Q: A phenylalanine on one helix stands out at this site on vitellogenesis-inhibiting hormone, a protein from isopods. The binder is a nanobody, numbered sequentially along its chain rather than by an antibody scheme.

The target sequence is: YNIPLGWGRRDMPGCLGVLGNRDLYDDVSRICSDCQNVFRDKNVESKCRSDCFSTSYFETCIMALDLAEKISDYKLHASILKE

The starting nanobody is: DVQLVESGGGLVQPGGSLRLSCAASGRTFSIKVTGWFRQAPGKAREFVVAITDDGSTKDAVSLEGRFTISRDNAKNTVYLQINSLRPEDTAVYYCASNDVVFPNVLGHEKLYIYWGQGTLVTVSS

How do they meet?

A: Through the nanobody's CDR3 loop. Every structure and change in binding here is computed, not measured. The binder's His108 and Leu111 rest on that phenylalanine, the target's Phe39. The binder's Val100, Val101 and Phe102 gather around the target's Tyr57, while its Asn98, Asn104 and Ile113 reach the target's Thr60, Asp41 and Met63, respectively. Each step mutates the best design so far and is compared with it.

Q: Is this binder improved by K110L?

A: It appears so in the prediction, and the mutation is kept. Lys110 lies against the target's Ala64 and forms a salt bridge with its Asp66. Leucine gives up the bridge but touches both Ala64 and Phe39. The binder's Phe102 and Val105 also settle onto Phe39, while Leu111 eases off it and Asn104 stops packing against the target's Asp41. Covering this nonpolar patch seems worth more than the charge pair.

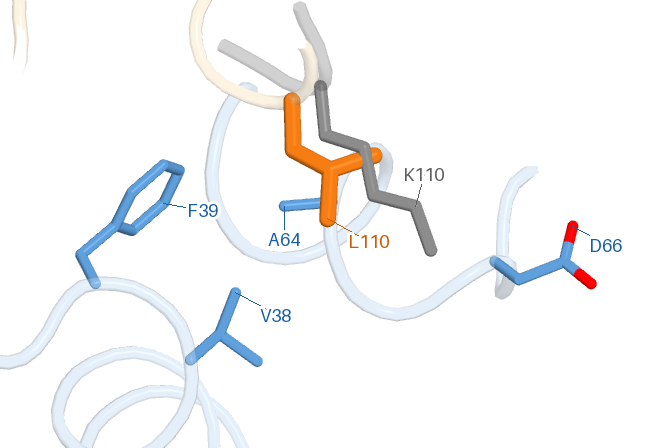
K110L near the target's Phe39, Ala64 and Asp66, with the old side chain gray, the new one orange and target residues blue. Here and below, any dashes link polar atoms that lie close in one sampled model; the text follows the consensus of the predictions, so the two can differ.

Q: Does V105K reduce the binder's affinity for the target?

A: Yes, predicted affinity falls sharply. Val105 sits against the target's Phe39, and with lysine there is no reliable binding arrangement. A long, charged side chain probably covers the ring poorly, even with the target's acidic Asp41 nearby.

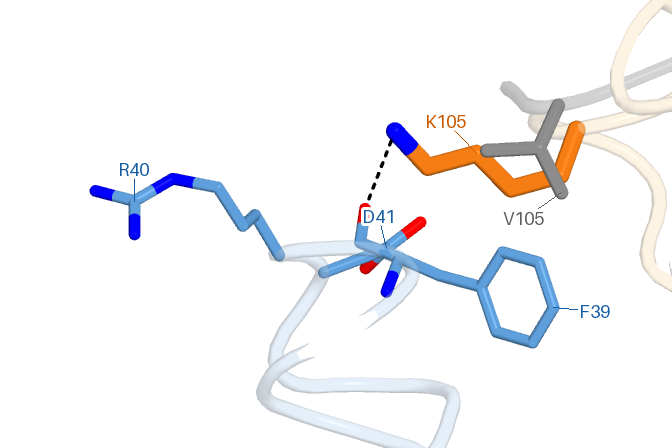
V105K beside the target's Phe39, Arg40 and Asp41.

Q: Where does F102I belong: stronger binder, weaker binder, or no change?

A: Weaker binder, by prediction. Phe102 nestles among the target's Phe39, Val44, Lys47 and Tyr57, whereas the isoleucine variant cannot be placed with confidence. Isoleucine is also hydrophobic, so the likely loss is the reach and flat face of the ring.

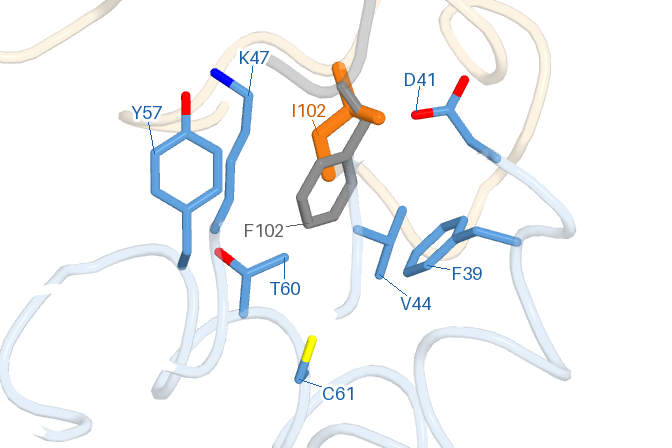
F102I overlaid on the earlier pose, among the target's Phe39, Val44, Lys47 and Tyr57.

Q: Is F102N beneficial, detrimental, or neutral?

A: Strongly detrimental, as modelled. The ring's contacts again give way to an uncertain placement. Asparagine is both smaller and polar, which may explain why it fares worse than isoleucine in these largely nonpolar surroundings.

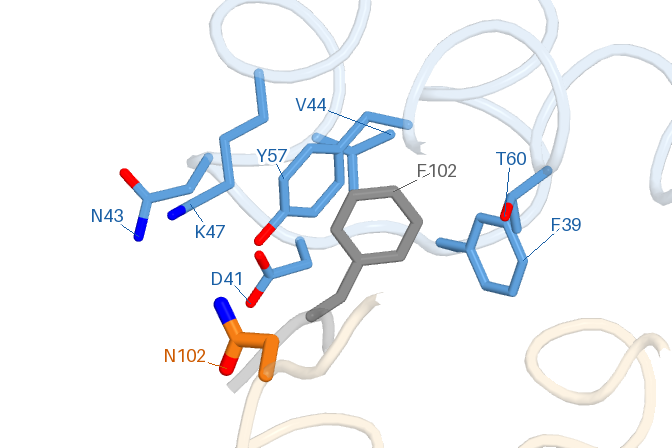
F102N overlaid on the earlier pose, near the target's Phe39, Val44 and Tyr57.

Q: Does L110A improve the binder?

A: It appears not; predicted binding is much worse. Leu110 spans the target's Phe39 and Ala64, and the alanine variant finds no dependable fit. A lone methyl group is presumably too short to cover that patch.

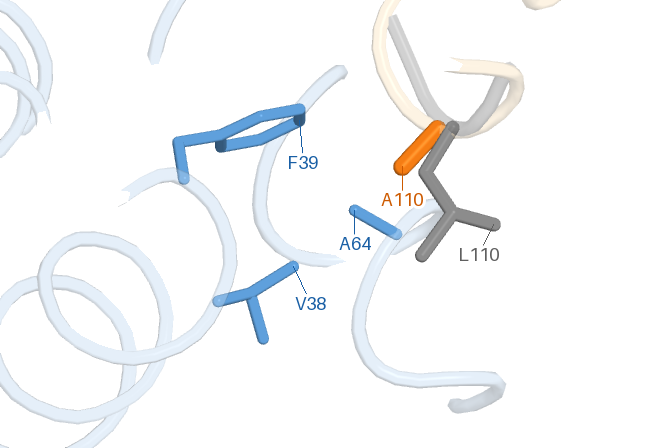
L110A overlaid on the earlier pose, by the target's Val38, Phe39 and Ala64.

Q: Does F102W lower affinity?

A: No, it raises the predicted affinity, and it joins K110L in the best design so far. Tryptophan keeps phenylalanine's contacts with the target's Phe39, Val44, Lys47 and Tyr57, and extends to Asn43, Thr60 and Cys61. It also hydrogen-bonds to the backbone of Asn43, and the binder's Val105 now touches the target's Asp41. The larger ring system seems to fill the space better, and its NH offers a donor that phenylalanine's ring lacks.

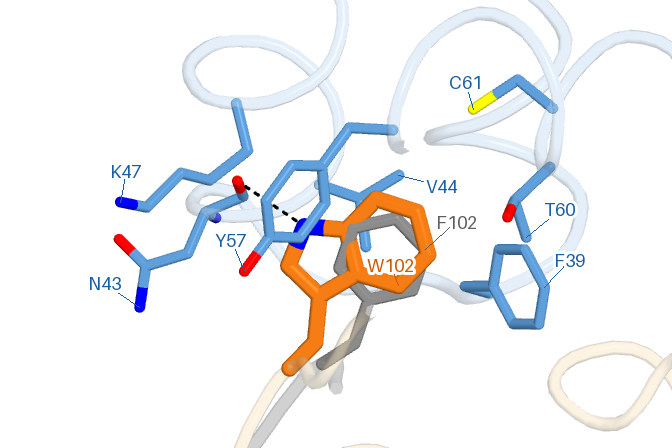
F102W among the target's Phe39, Asn43, Val44, Lys47, Tyr57, Thr60 and Cys61.

Q: Stronger binder, weaker binder, or no change for V100A?

A: Stronger binder, in the prediction, so Ala100 stays. Valine touches the target's Ser56, Tyr57 and Thr60; alanine lets go of Thr60 but keeps the others. Elsewhere, the binder's Asn104 picks up a hydrogen bond to the target's Asp41. A smaller side chain may let the loop seat more comfortably against the helix.

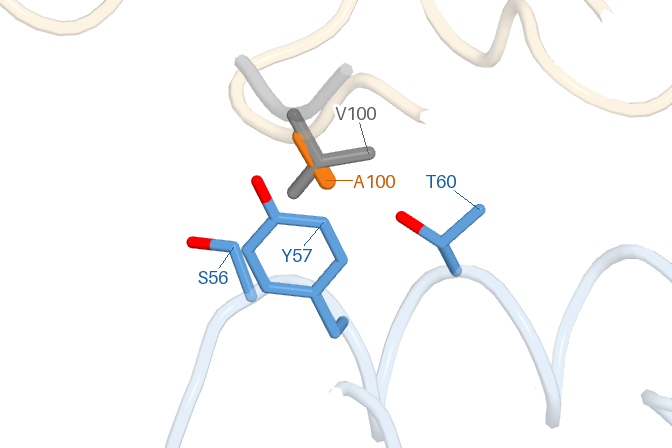
V100A against the target's Ser56, Tyr57 and Thr60.

Q: Which label fits N98G/A100I/L110N: beneficial, detrimental, or neutral?

A: Detrimental, with a large predicted loss and no trustworthy pose. Glycine removes the side chain of Asn98, which hydrogen-bonds to the target's Thr60. Isoleucine adds bulk beside the target's Ser56 and Tyr57, and asparagine puts a polar group where Leu110 covers Phe39 and Ala64. Any of these could hurt, and their effects cannot be separated.

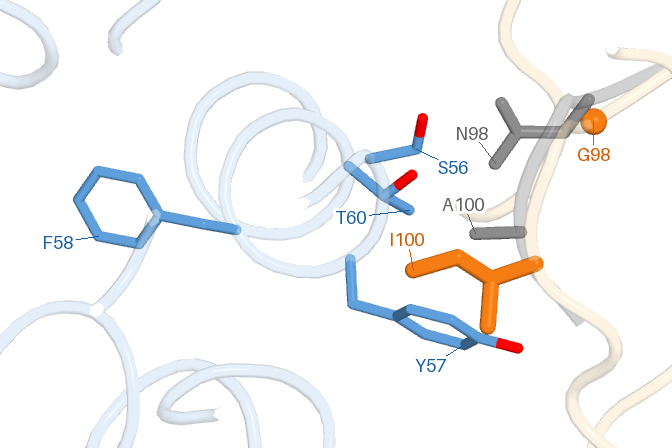
A100I and N98G overlaid on the earlier pose, near the target's Ser56, Tyr57 and Thr60.

Q: Is the binder improved by L111Y?

A: It appears not; computed binding drops steeply. Leu111 only grazes the target's Phe39 and Thr60, yet tyrosine leaves the complex without a credible arrangement. Such light contacts do not explain the loss, though leucine might help shape the loop.

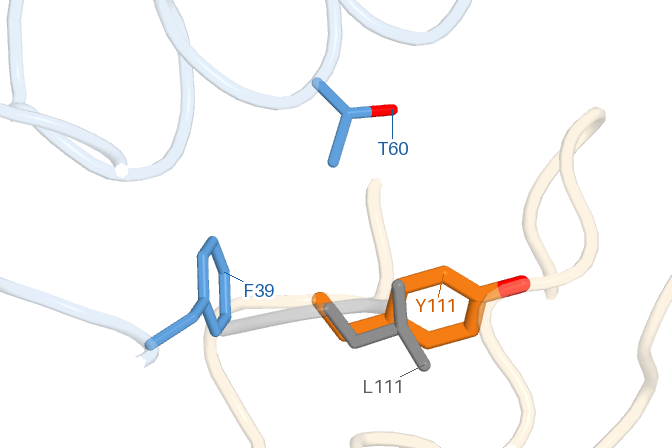
L111Y near the target's Phe39 and Thr60.

Q: Does A100E reduce affinity?

A: Yes, and by a lot in the prediction. Ala100 fits against the target's Ser56 and Tyr57, while the glutamate variant has no clear placement. With alanine also ahead of valine, the likely reading is a tight spot that suits neither length nor charge.

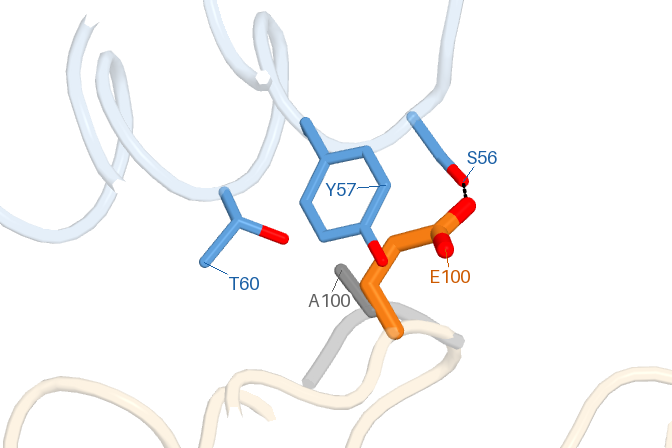
A100E beside the target's Ser56, Tyr57 and Thr60.

Q: How would you sort D99L/A100V/P103E: stronger, weaker, or unchanged?

A: Weaker, as computed. Asp99 brushes the target's Ser56, and leucine makes no lasting contact. Val100 regains the target's Thr60, and position 103 stays clear of the target as either proline or glutamate. Restoring valine undoes an earlier gain, and losing proline may loosen the loop, but no single cause is established.

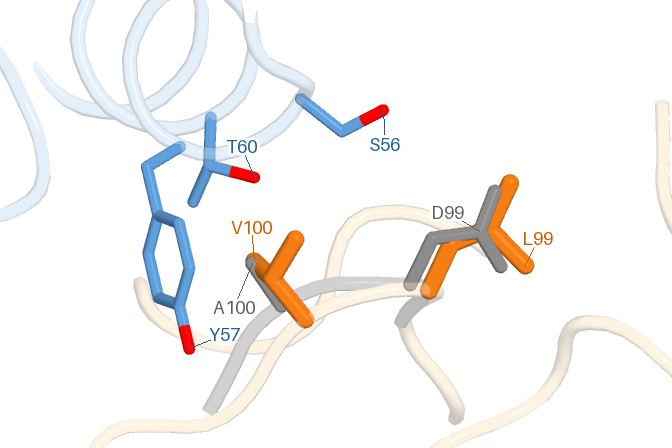
A100V and D99L near the target's Ser56, Tyr57 and Thr60.

Q: Would you call L111S beneficial, detrimental, or neutral?

A: Heavily detrimental, by prediction. The binder adopts a different pose, in which serine just skims the target's Thr60 and leucine's faint contact with Phe39 is gone. Since a large aromatic and a small polar residue both do badly, Leu111 may support the loop's conformation.

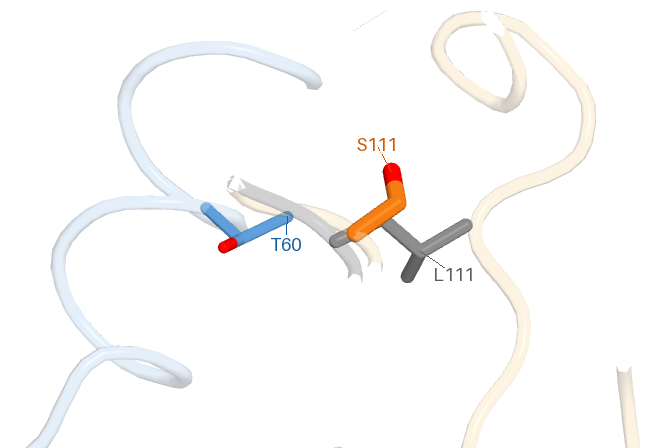
L111S by the target's Thr60, with the earlier binder overlaid on the new pose.

Q: Does D99S make this a better binder?

A: It appears not; predicted binding is about the same, and Asp99 is retained. Serine turns a glancing contact with the target's Ser56 into a backbone hydrogen bond. That bond may simply replace one made with water, for little net benefit.

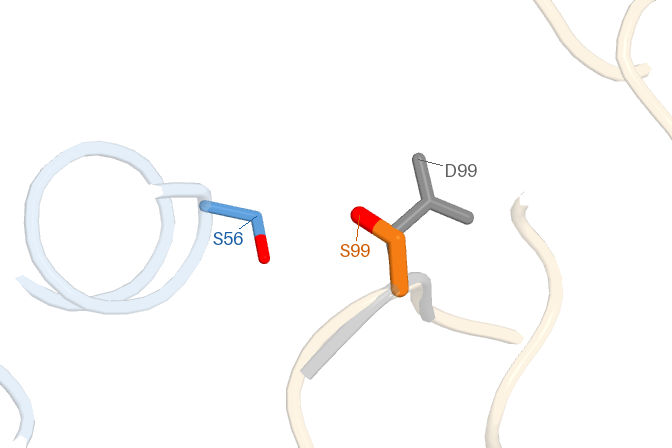
D99S next to the target's Ser56.

Q: Does N98R/W102F/L111M cost the binder affinity?

A: Yes, the expected loss is large, and the placement becomes uncertain. Arginine replaces the asparagine bonded to the target's Thr60, phenylalanine reverses the favorable tryptophan mutation, and methionine alters the sensitive position 111. Earlier designs dock with Phe102, so that reversal alone seems unlikely to account for everything.

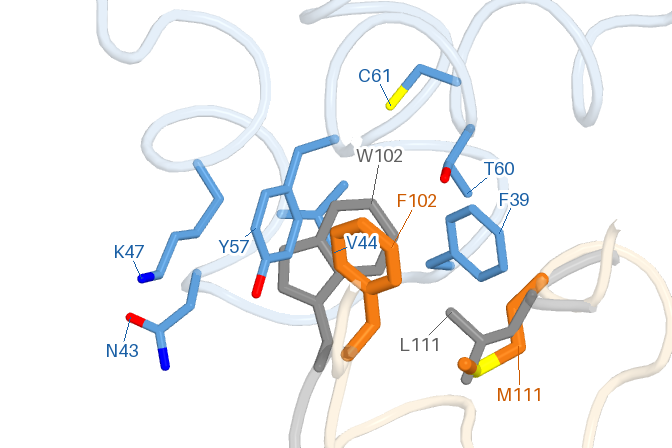
W102F and L111M overlaid on the earlier pose, near the target's Phe39, Asn43, Tyr57 and Thr60.

Q: Which bin takes V101I: stronger binder, weaker binder, or no change?

A: Weaker binder, and far weaker in the prediction. Valine and isoleucine both make a backbone hydrogen bond with the target's Tyr57, so the contacts leave this unexplained. The extra carbon might crowd the loop beside Trp102.

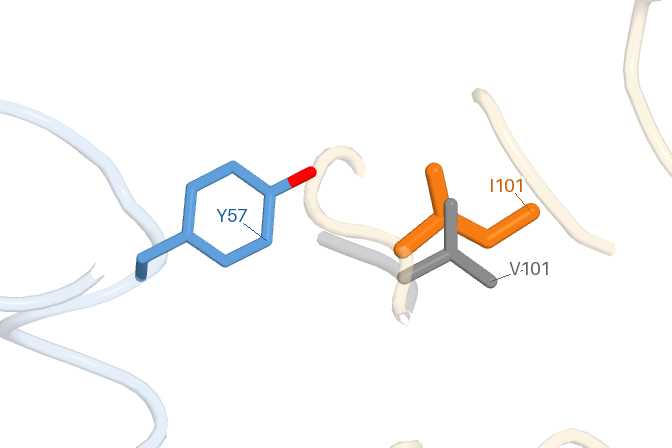
V101I beside the target's Tyr57.

Q: Beneficial, detrimental, or neutral for N104L/L110I/I113E?

A: Detrimental by a wide predicted margin, with no convincing pose. Leucine cannot make Asn104's side-chain hydrogen bond to the target's Asp41. Isoleucine shifts the branching of the residue covering Phe39 and Ala64, and glutamate brings charge to where Ile113 meets the target's Met63. Each is a plausible cost, but none is tested alone.

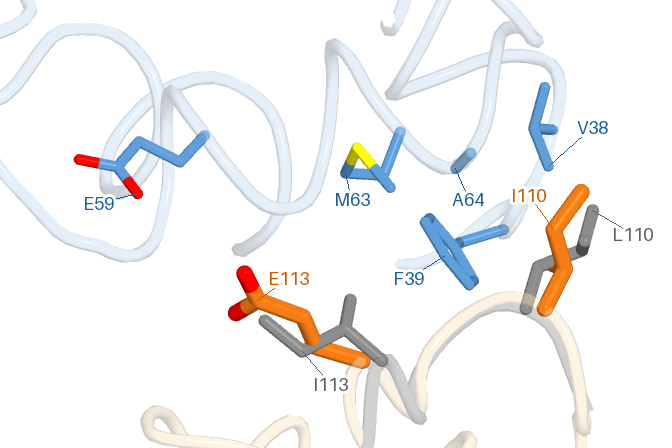
L110I and I113E overlaid on the earlier pose, near the target's Phe39, Glu59, Met63 and Ala64.

Q: Is the binder improved by D99L/N104G/I113V?

A: It appears so in the prediction, and all three are kept. Leu99, like aspartate, only brushes the target's Ser56. Gly104 gives up the hydrogen bond to the target's Asp41 and scarcely meets it, while Val113 preserves the contact with Met63. Trp102 no longer packs against the target's Asn43 but still bonds to its backbone. The contacts do not account for the gain. Glycine may ease a turn in the loop, though the credit belongs to the combination.

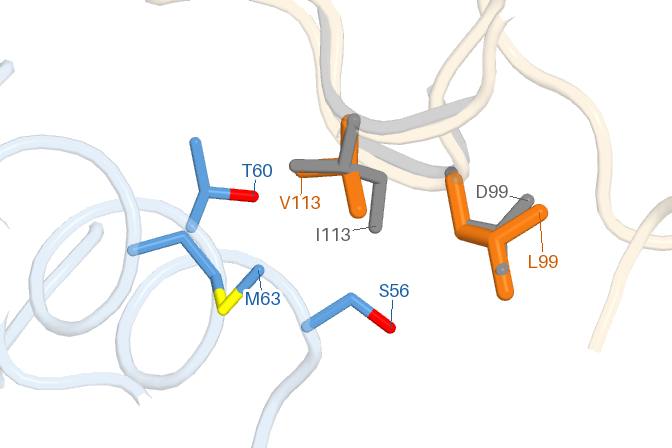
I113V and D99L near the target's Ser56, Thr60 and Met63.

Q: Which design comes out best overall?

A: The one carrying D99L/V100A/F102W/N104G/K110L/I113V. Its modelled interface is confident, and it is predicted to bind far better than the starting nanobody.

Its sequence is: DVQLVESGGGLVQPGGSLRLSCAASGRTFSIKVTGWFRQAPGKAREFVVAITDDGSTKDAVSLEGRFTISRDNAKNTVYLQINSLRPEDTAVYYCASNLAVWPGVLGHELLYVYWGQGTLVTVSS

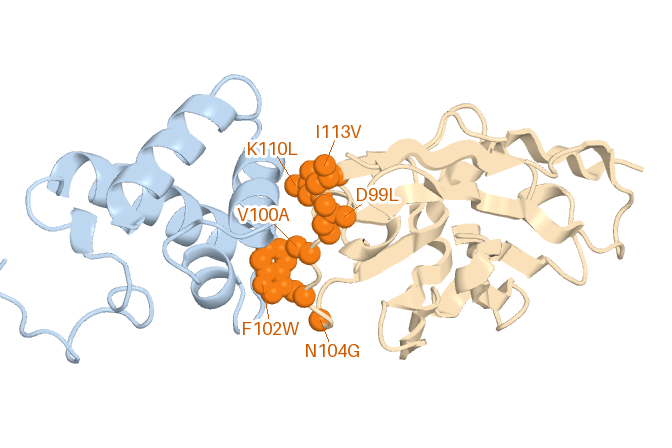
The final complex, with the target pale blue, the binder pale orange and side chains that differ from the start as orange spheres.

Q: What does this target want from a binder?

A: The predictions favor a large aromatic at binder position 102, with tryptophan the best tried, lying among the target's Phe39, Val44, Lys47, Tyr57, Thr60 and Cys61 and bonding to the backbone of Asn43. They also favor covering Phe39 with the binder's nonpolar Val105 and Leu110, alongside His108.

Along the target's other helix, they favor a small alanine at binder position 100 against Ser56 and Tyr57, and valine at 101, whose backbone bonds to Tyr57. The best design also has Asn98 bonding to the target's Thr60 and a hydrophobic residue at 113 against Met63, though neither position is varied alone. Leu111 is worth keeping despite its slight contact. Position 99 looks tolerant, and the polar links to the target's Asp41 and Asp66 appear dispensable.

The predictions argue against charge at binder positions 100 and 105, smaller side chains at 102 and 110, extra bulk at 101, and tyrosine or serine at 111.